An aspartate on the face of a helix sat at the centre of this site, on a bacterial helix-turn-helix DNA-binding protein. The binder was a nanobody, and both chains are numbered sequentially here, without an antibody scheme.

Target: MNEQLKNEEFRKEWEENQPEMDIIRAMADARISQNLTQKELAERTGINQADISKLENGTRNPSLKLLKRLADGMGMDLKLVFTPKEPQNLKLAK

Starting nanobody: QVQLQESGGGLVQAGGSLRLSCTYSGQSFRYALMGWFRQAPGKERETVATISAFLGIAQYADAVKGRFTISRDNAKDTVYLEMNSLKPEDTAVYYCASRDGRGDTGGPWNWGQGTQVTVSS

Predicted structure:
Amino acid sequence: MNEQLKNEEFRKEWEENQPEMDIIRAMADARISQNLTQKELAERTGINQADISKLENGTRNPSLKLLKRLADGMGMDLKLVFTPKEPQNLKLAK
Amino acid sequence: QVQLQESGGGLVQAGGSLRLSCTYSGQSFRYALMGWFRQAPGKERETVATISAFLGIAQYADAVKGRFTISRDNAKDTVYLEMNSLKPEDTAVYYCASRDGRGDTGGPWNWGQGTQVTVSS
């Protein structure tokens, strides 16, 4: 139990450095926004529901091919955006 | 334990505007699917709008598209409903609701107490 507090700092750092976690959050967000259960998405895509569950709880890294199939099953486009790192507190819009 | 508190309801003339607010008390707002629902007398509760936790994807009932806007402020743990061009058929009790956005959508909604919106002709 007390290891949870120390792991919280590690987890925060890990999440900040892991674009896979952003992908995972976005995929779950998109599925839920379309009012789909994991089972319904599995039926639409032919992907095993257990694999969707593992993806969404972070135990499996998704391939690009898998992400495309999931996006198609949700009726959504998949787009990739690269954002430059900000050197200080500046956020550049132009 | 999640608690939701709505505010901003009231009486307004047709064509008018209102802004509803809902404050979320709990640890998991950043993971919550948030929504506004409404129930008119003699009708079932219906979805008005939802907004997802991470990407902010909004969904609207057909009856309110183009007139209502849902938004969220994750810094204030607050969700809003801007209601424009109000019609008498928008008269209802409006409920804020939340659901954990990380799991399957089968879990229960947490409901606020509701706020009355009355649109007079």

All structures and binding effects below were computed, and none was measured at the bench.

That aspartate, the target's D29, began hydrogen-bonded to CDR2, through S52 and the backbone of residues 53 to 55. CDR1 touched the target's I32, and CDR3 reached its R31 and T37.

## Round 1: L55A

L55A was predicted to diminish binding and was dropped. The CDR2 leucine had rested against the target's A26 and D29, with a backbone hydrogen bond to the latter. The alanine variant could not be placed reliably, perhaps because a methyl group covers too little of the helix.

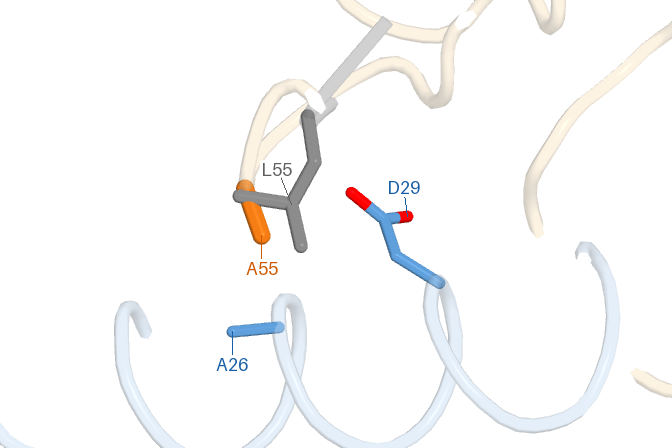
L55A beside target A26 and D29, with the old side chain gray, the new one orange and target residues blue. Dashes in these pictures mark polar contacts in a single prediction; the discussion ignores those that don't recur across predictions.

## Round 2: F29T

F29T came out ahead in the prediction and became the running best. Neither residue at this CDR1 position held a steady target contact, so the effect was presumably indirect. The binder's R30, S52 and R99 gained contacts with the target's R25, S33 and N35 respectively, while G103 lost its backbone hydrogen bond to target R31.

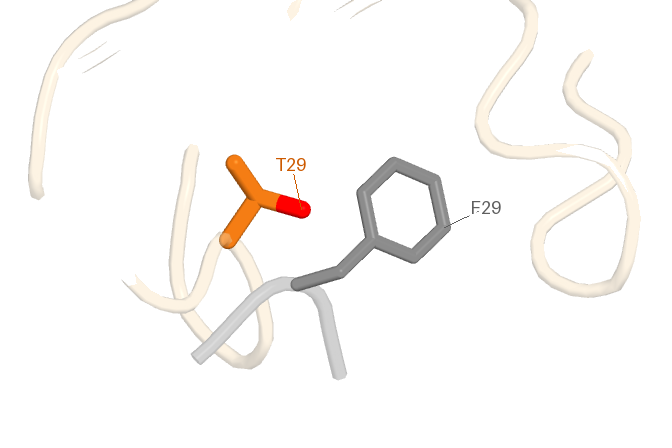
F29T, with no target residue near enough to draw.

## Round 3: L33E+D104Q

With L33E+D104Q, predicted affinity decreased sharply, and no dependable pose emerged. L33 in CDR1 had lain against the target's I32 and N35, while D104 in CDR3 touched target Q38 and paired backbones with K39. A charge beside isoleucine could be costly, but the swaps were not separated.

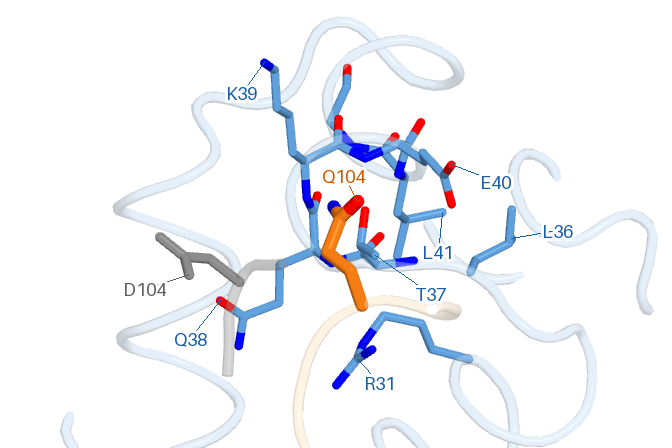
D104Q overlaid on the earlier pose, near target R31 and L36 through A42.

## Round 4: F54Y+I57F

F54Y+I57F was predicted to destabilize the complex. In CDR2, the tyrosine kept the contacts with target R25, A26 and D29 and added a hydrogen bond to D22. The new phenylalanine reached target M76 as well as A30 and S33. However, the binder's L55 no longer nestled against D29, so the extra bulk may have disturbed the loop.

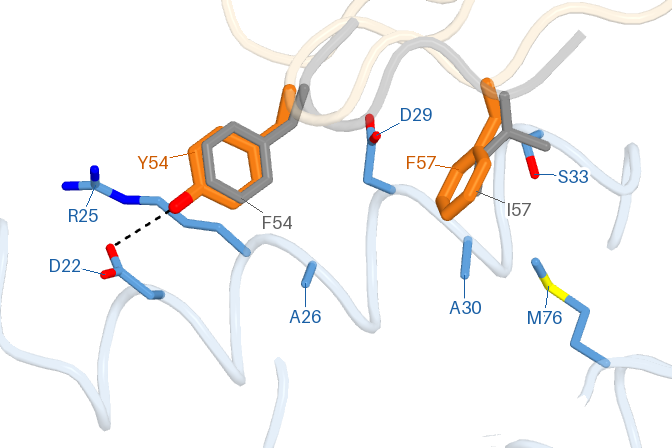
F54Y+I57F with target D22, R25, A26, D29, A30, S33 and M76.

## Round 5: I57P

I57P fell far behind in the prediction. The isoleucine had covered the target's A30 and S33, and the proline variant had no trustworthy placement. Proline lacks an amide hydrogen and restricts the backbone, which may have distorted CDR2.

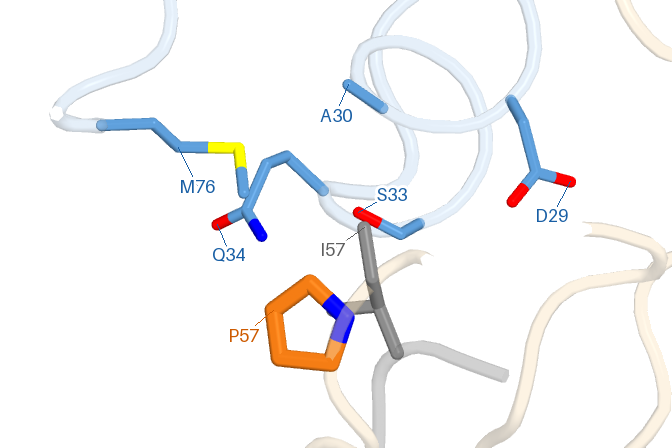
I57P overlaid on the earlier pose, near target D29, A30, S33, Q34 and M76.

## Round 6: R30V

R30V left predicted affinity about the same and was not kept. The CDR1 arginine had leaned on the target's R25, bringing like charges together. Valine only grazed R25, and the binder's Y31 gained contact with target A28. Lost packing and relieved repulsion may have cancelled out.

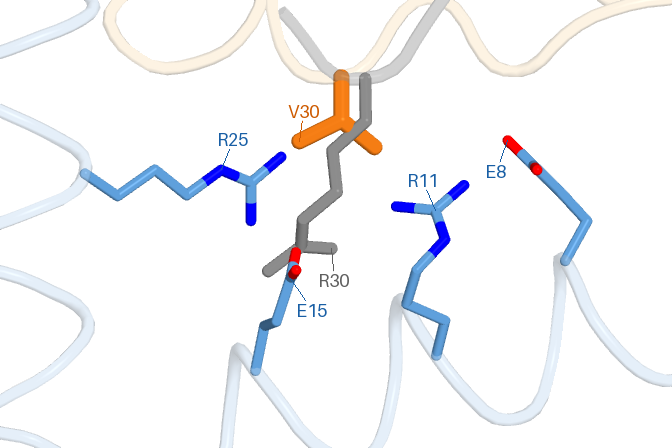
R30V, with the old binder overlaid on the new pose, near target E8, R11, E15 and R25.

## Round 7: Y31I+R99P

Y31I+R99P was predicted to diminish binding greatly and gave no credible pose. Y31 in CDR1 had only brushed the target's R25 and I32, whereas R99 in CDR3 hydrogen-bonded to target N35. A proline side chain cannot make that bond, though either swap could have contributed.

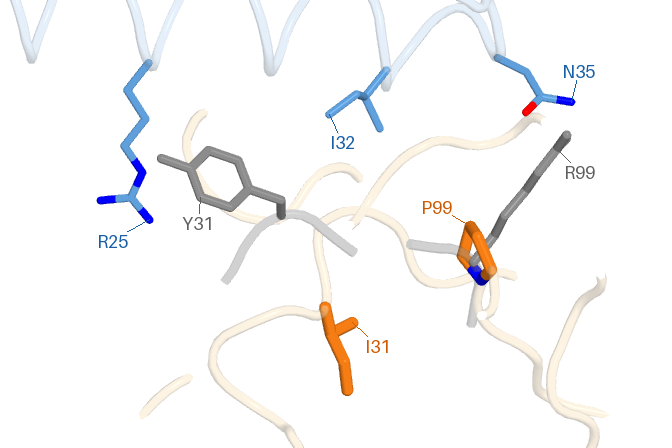
Y31I+R99P overlaid on the earlier pose, near target R25, I32 and N35.

## Round 8: L55V+I57P

For L55V+I57P, predicted affinity dropped steeply and the pose was uncertain. These CDR2 positions had covered the target's A26, D29, A30 and S33. Since I57P alone had already done similar damage, the round said little about valine.

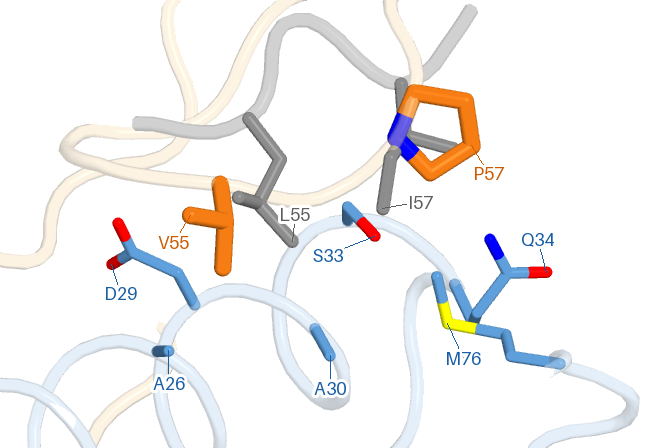
L55V+I57P with target A26, D29, A30, S33, Q34 and M76.

## Round 9: L55E+D104K

L55E+D104K was predicted to destabilize the complex severely, leaving no reliable model of the contacts. Glutamate replaced a leucine lying against the target's acidic D29, and lysine replaced an aspartate beside its basic K39. Either could have introduced repulsion.

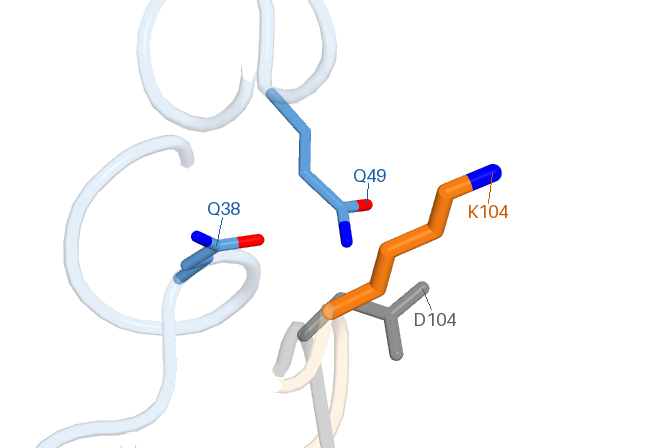
D104K with target Q38 and Q49.

## Round 10: Y31M

Y31M came out behind in the prediction. Methionine skimmed the target's A28 and D29 as well as R25 and I32, without settling against any. In CDR3, G103 took over from G101 in bonding to target R31, and T105 met target I32, but D104 lost its backbone pairing with K39. A flexible chain seemed a poor substitute for a ring.

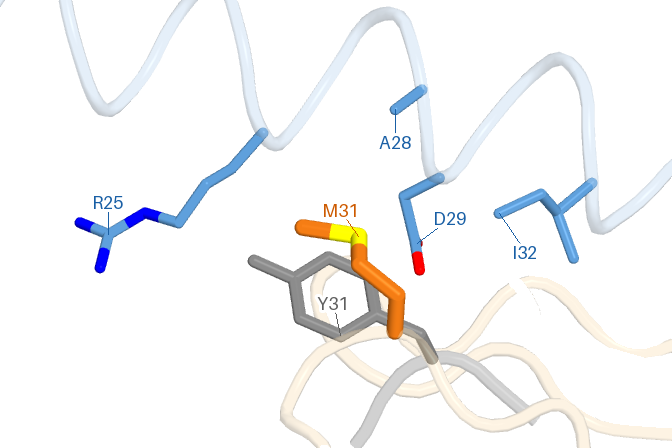
Y31M with target R25, A28, D29 and I32.

## Round 11: Y31W

Y31W was predicted to boost binding and became the running best, joining F29T. Where tyrosine had made glancing contact, tryptophan sat firmly against the target's R25, A28 and I32. The binder's D104 also gained a backbone pairing with target Q38. The broad, rigid indole probably filled space that tyrosine and methionine had left open.

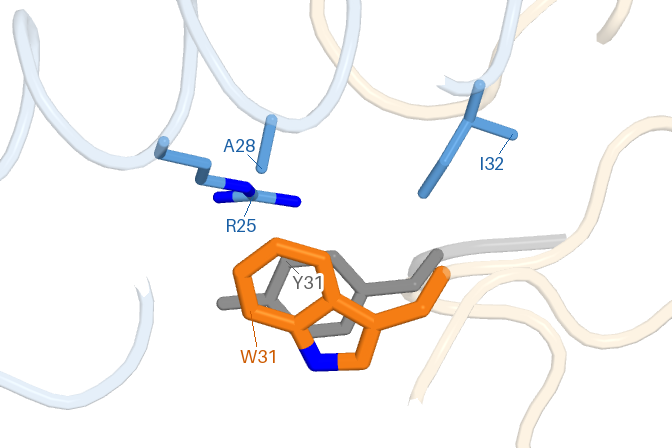
Y31W with target R25, A28 and I32.

## Round 12: A32N+G101L

Predicted affinity increased with A32N+G101L, and both swaps were carried forward. CDR1 position 32 still only grazed the target's I32. In CDR3, L101 kept glycine's backbone hydrogen bond to target R31 and added side-chain contact with I32, N35 and T37.

The binder's W31 shifted from target R25 to E56, D104 gained a backbone bond to T37, I57 left target A30, and R30's charge drew away from R25. The leucine's added surface was a plausible explanation, but neither swap was tested alone.

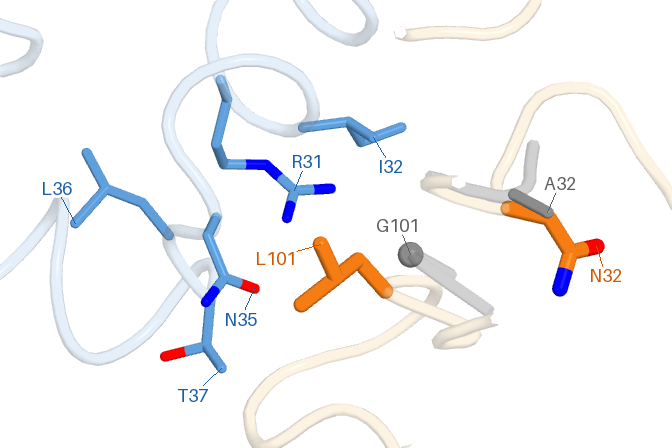
A32N+G101L with target R31, I32, N35, L36 and T37.

## Round 13: R99N

R99N was predicted to diminish binding substantially, even though asparagine kept the hydrogen bond to the target's N35. Further along CDR3, D104 lost its backbone pairing with target Q38 and K39, while G103 paired with Q38 instead. The long arginine may have helped hold the loop in register.

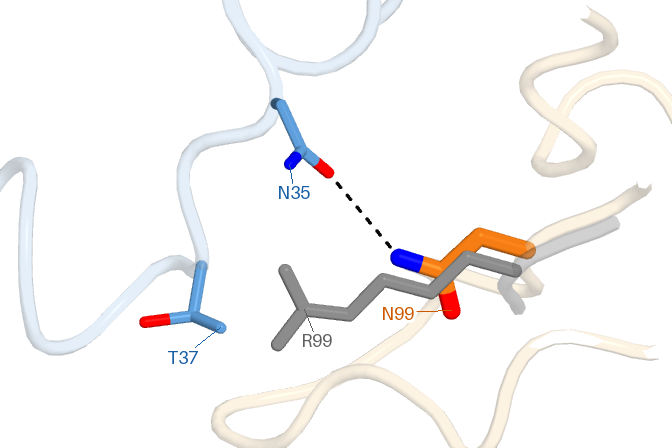
R99N with target N35 and T37.

## Round 14: L33Q

L33Q came out far behind in the prediction. Glutamine still touched the target's I32 and hydrogen-bonded to its backbone, but gave up leucine's contact with N35. The binder's R30, S52 and L101 lost contact with target R25, S33 and T37 respectively, although F54 gained D22. A polar group here apparently loosened the surrounding interface.

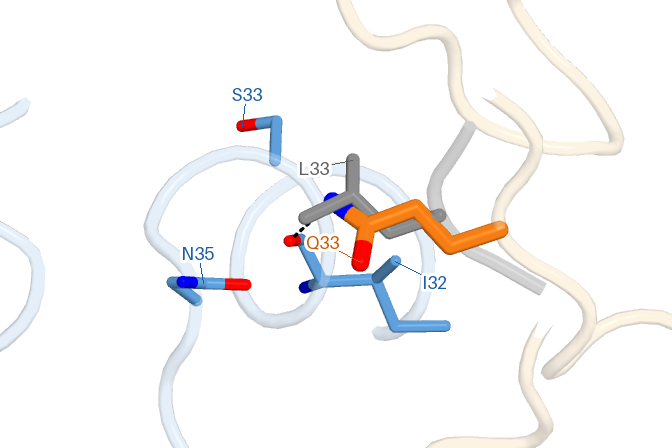
L33Q with target I32, S33 and N35.

## Round 15: W31Y+L33S

W31Y+L33S was predicted to destabilize the complex markedly, and no convincing pose remained. W31 had lain against the target's A28, I32 and E56, and L33 against I32 and N35. Shrinking both probably left I32 poorly covered, though their separate shares were unknown.

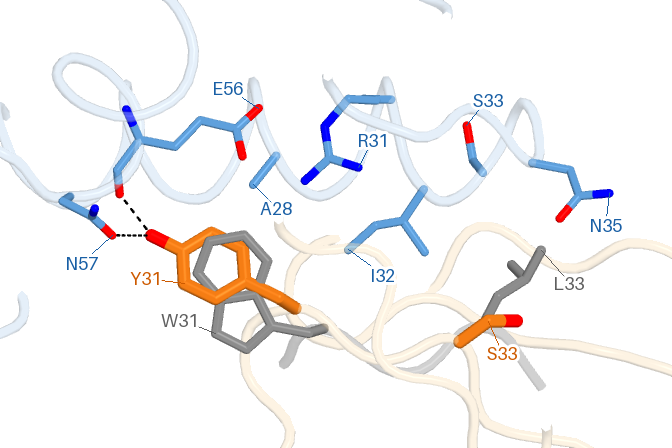
W31Y+L33S with target A28, R31, I32, S33, N35, E56 and N57.

## Round 16: L101P

Predicted affinity decreased heavily with L101P, and the variant could not be docked with confidence. Leucine had offered a backbone hydrogen bond to the target's R31 and a side chain against I32, N35 and T37. Proline lacks that reach and may have bent a backbone that accepted both glycine and leucine.

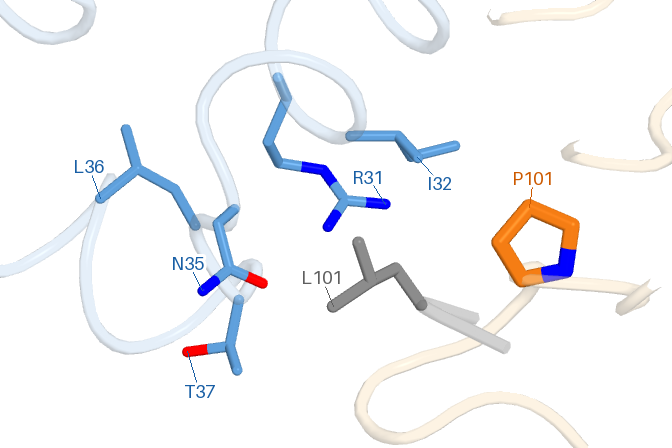
L101P with target R31, I32, N35, L36 and T37.

## Round 17: G103V

G103V was predicted to diminish binding. Both residues made only faint contact with the target's Q38, and the binder's R30 moved its charge closer to target R25. The contacts explained little, although CDR3 may need glycine's flexibility here.

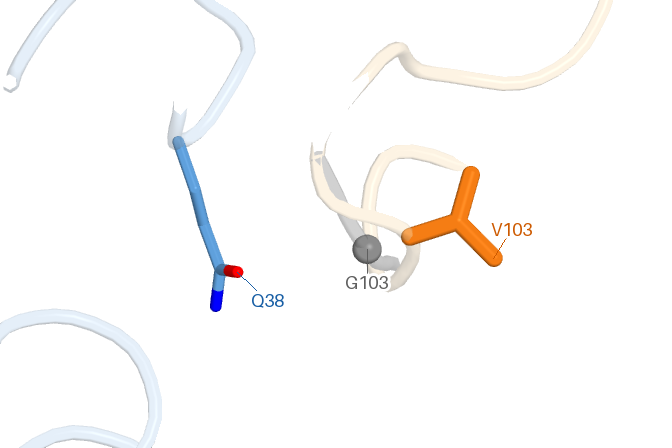
G103V with target Q38.

## Round 18: D104S

D104S came out level in the prediction and was not adopted. Serine preserved the backbone bonds to the target's T37, Q38 and K39 and the contact with Q49, adding another bond to Q38. The binder's R30 again neared the charge of target R25. Position 104 seemed to work mainly through its backbone.

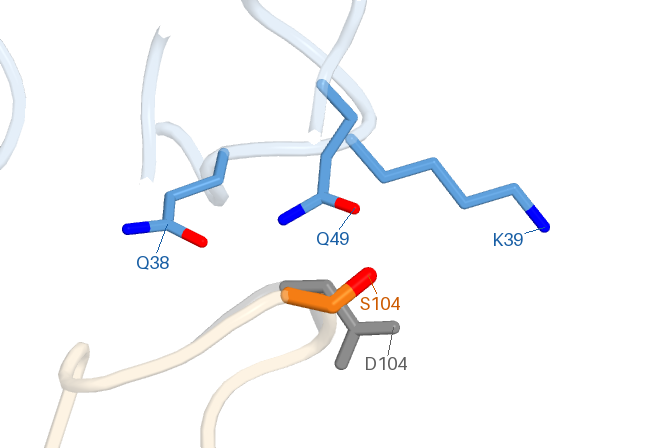
D104S with target Q38, K39 and Q49.

## What the predictions favored

The best design overall came from round 12 and carried F29T+Y31W+A32N+G101L. It finished far ahead of the start in the prediction, with a confidently modelled interface.

Final nanobody: QVQLQESGGGLVQAGGSLRLSCTYSGQSTRWNLMGWFRQAPGKERETVATISAFLGIAQYADAVKGRFTISRDNAKDTVYLEMNSLKPEDTAVYYCASRDLRGDTGGPWNWGQGTQVTVSS

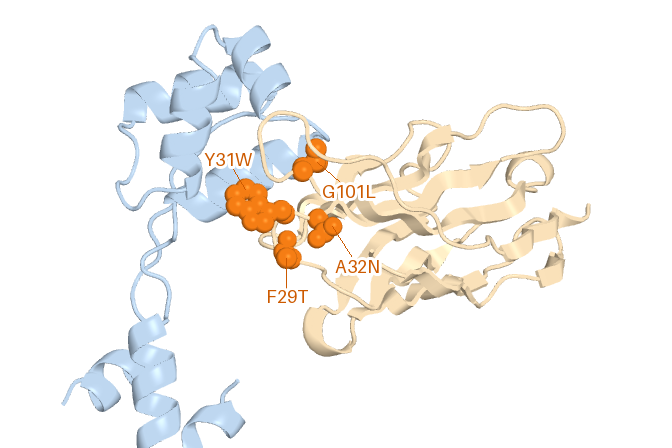
The final complex, with the target pale blue, the binder pale orange and side chains changed from the start as orange spheres.

The predictions favored nonpolar cover around the target's I32: tryptophan at binder position 31, leucine at 33 and probably leucine at 101. Around target D29, they favored the existing CDR2, with hydrogen bonds from S52 and the backbone, and F54, L55 and I57 lying along the helix. In CDR3, they preferred arginine at 99, glycine at 103, and aspartate or serine at 104, whose backbone paired with target Q38 and K39. Binder position 29 favored threonine over phenylalanine despite making no steady contact, while 30 accepted arginine or valine.

They argued against proline at binder positions 57 and 101, a polar residue at 33, alanine at 55, and enlarging 54 and 57 together. Charges at 33 and 55 were suspect, though tested only alongside other swaps. An added hydrogen bond was not enough to raise predicted affinity when nearby packing was lost.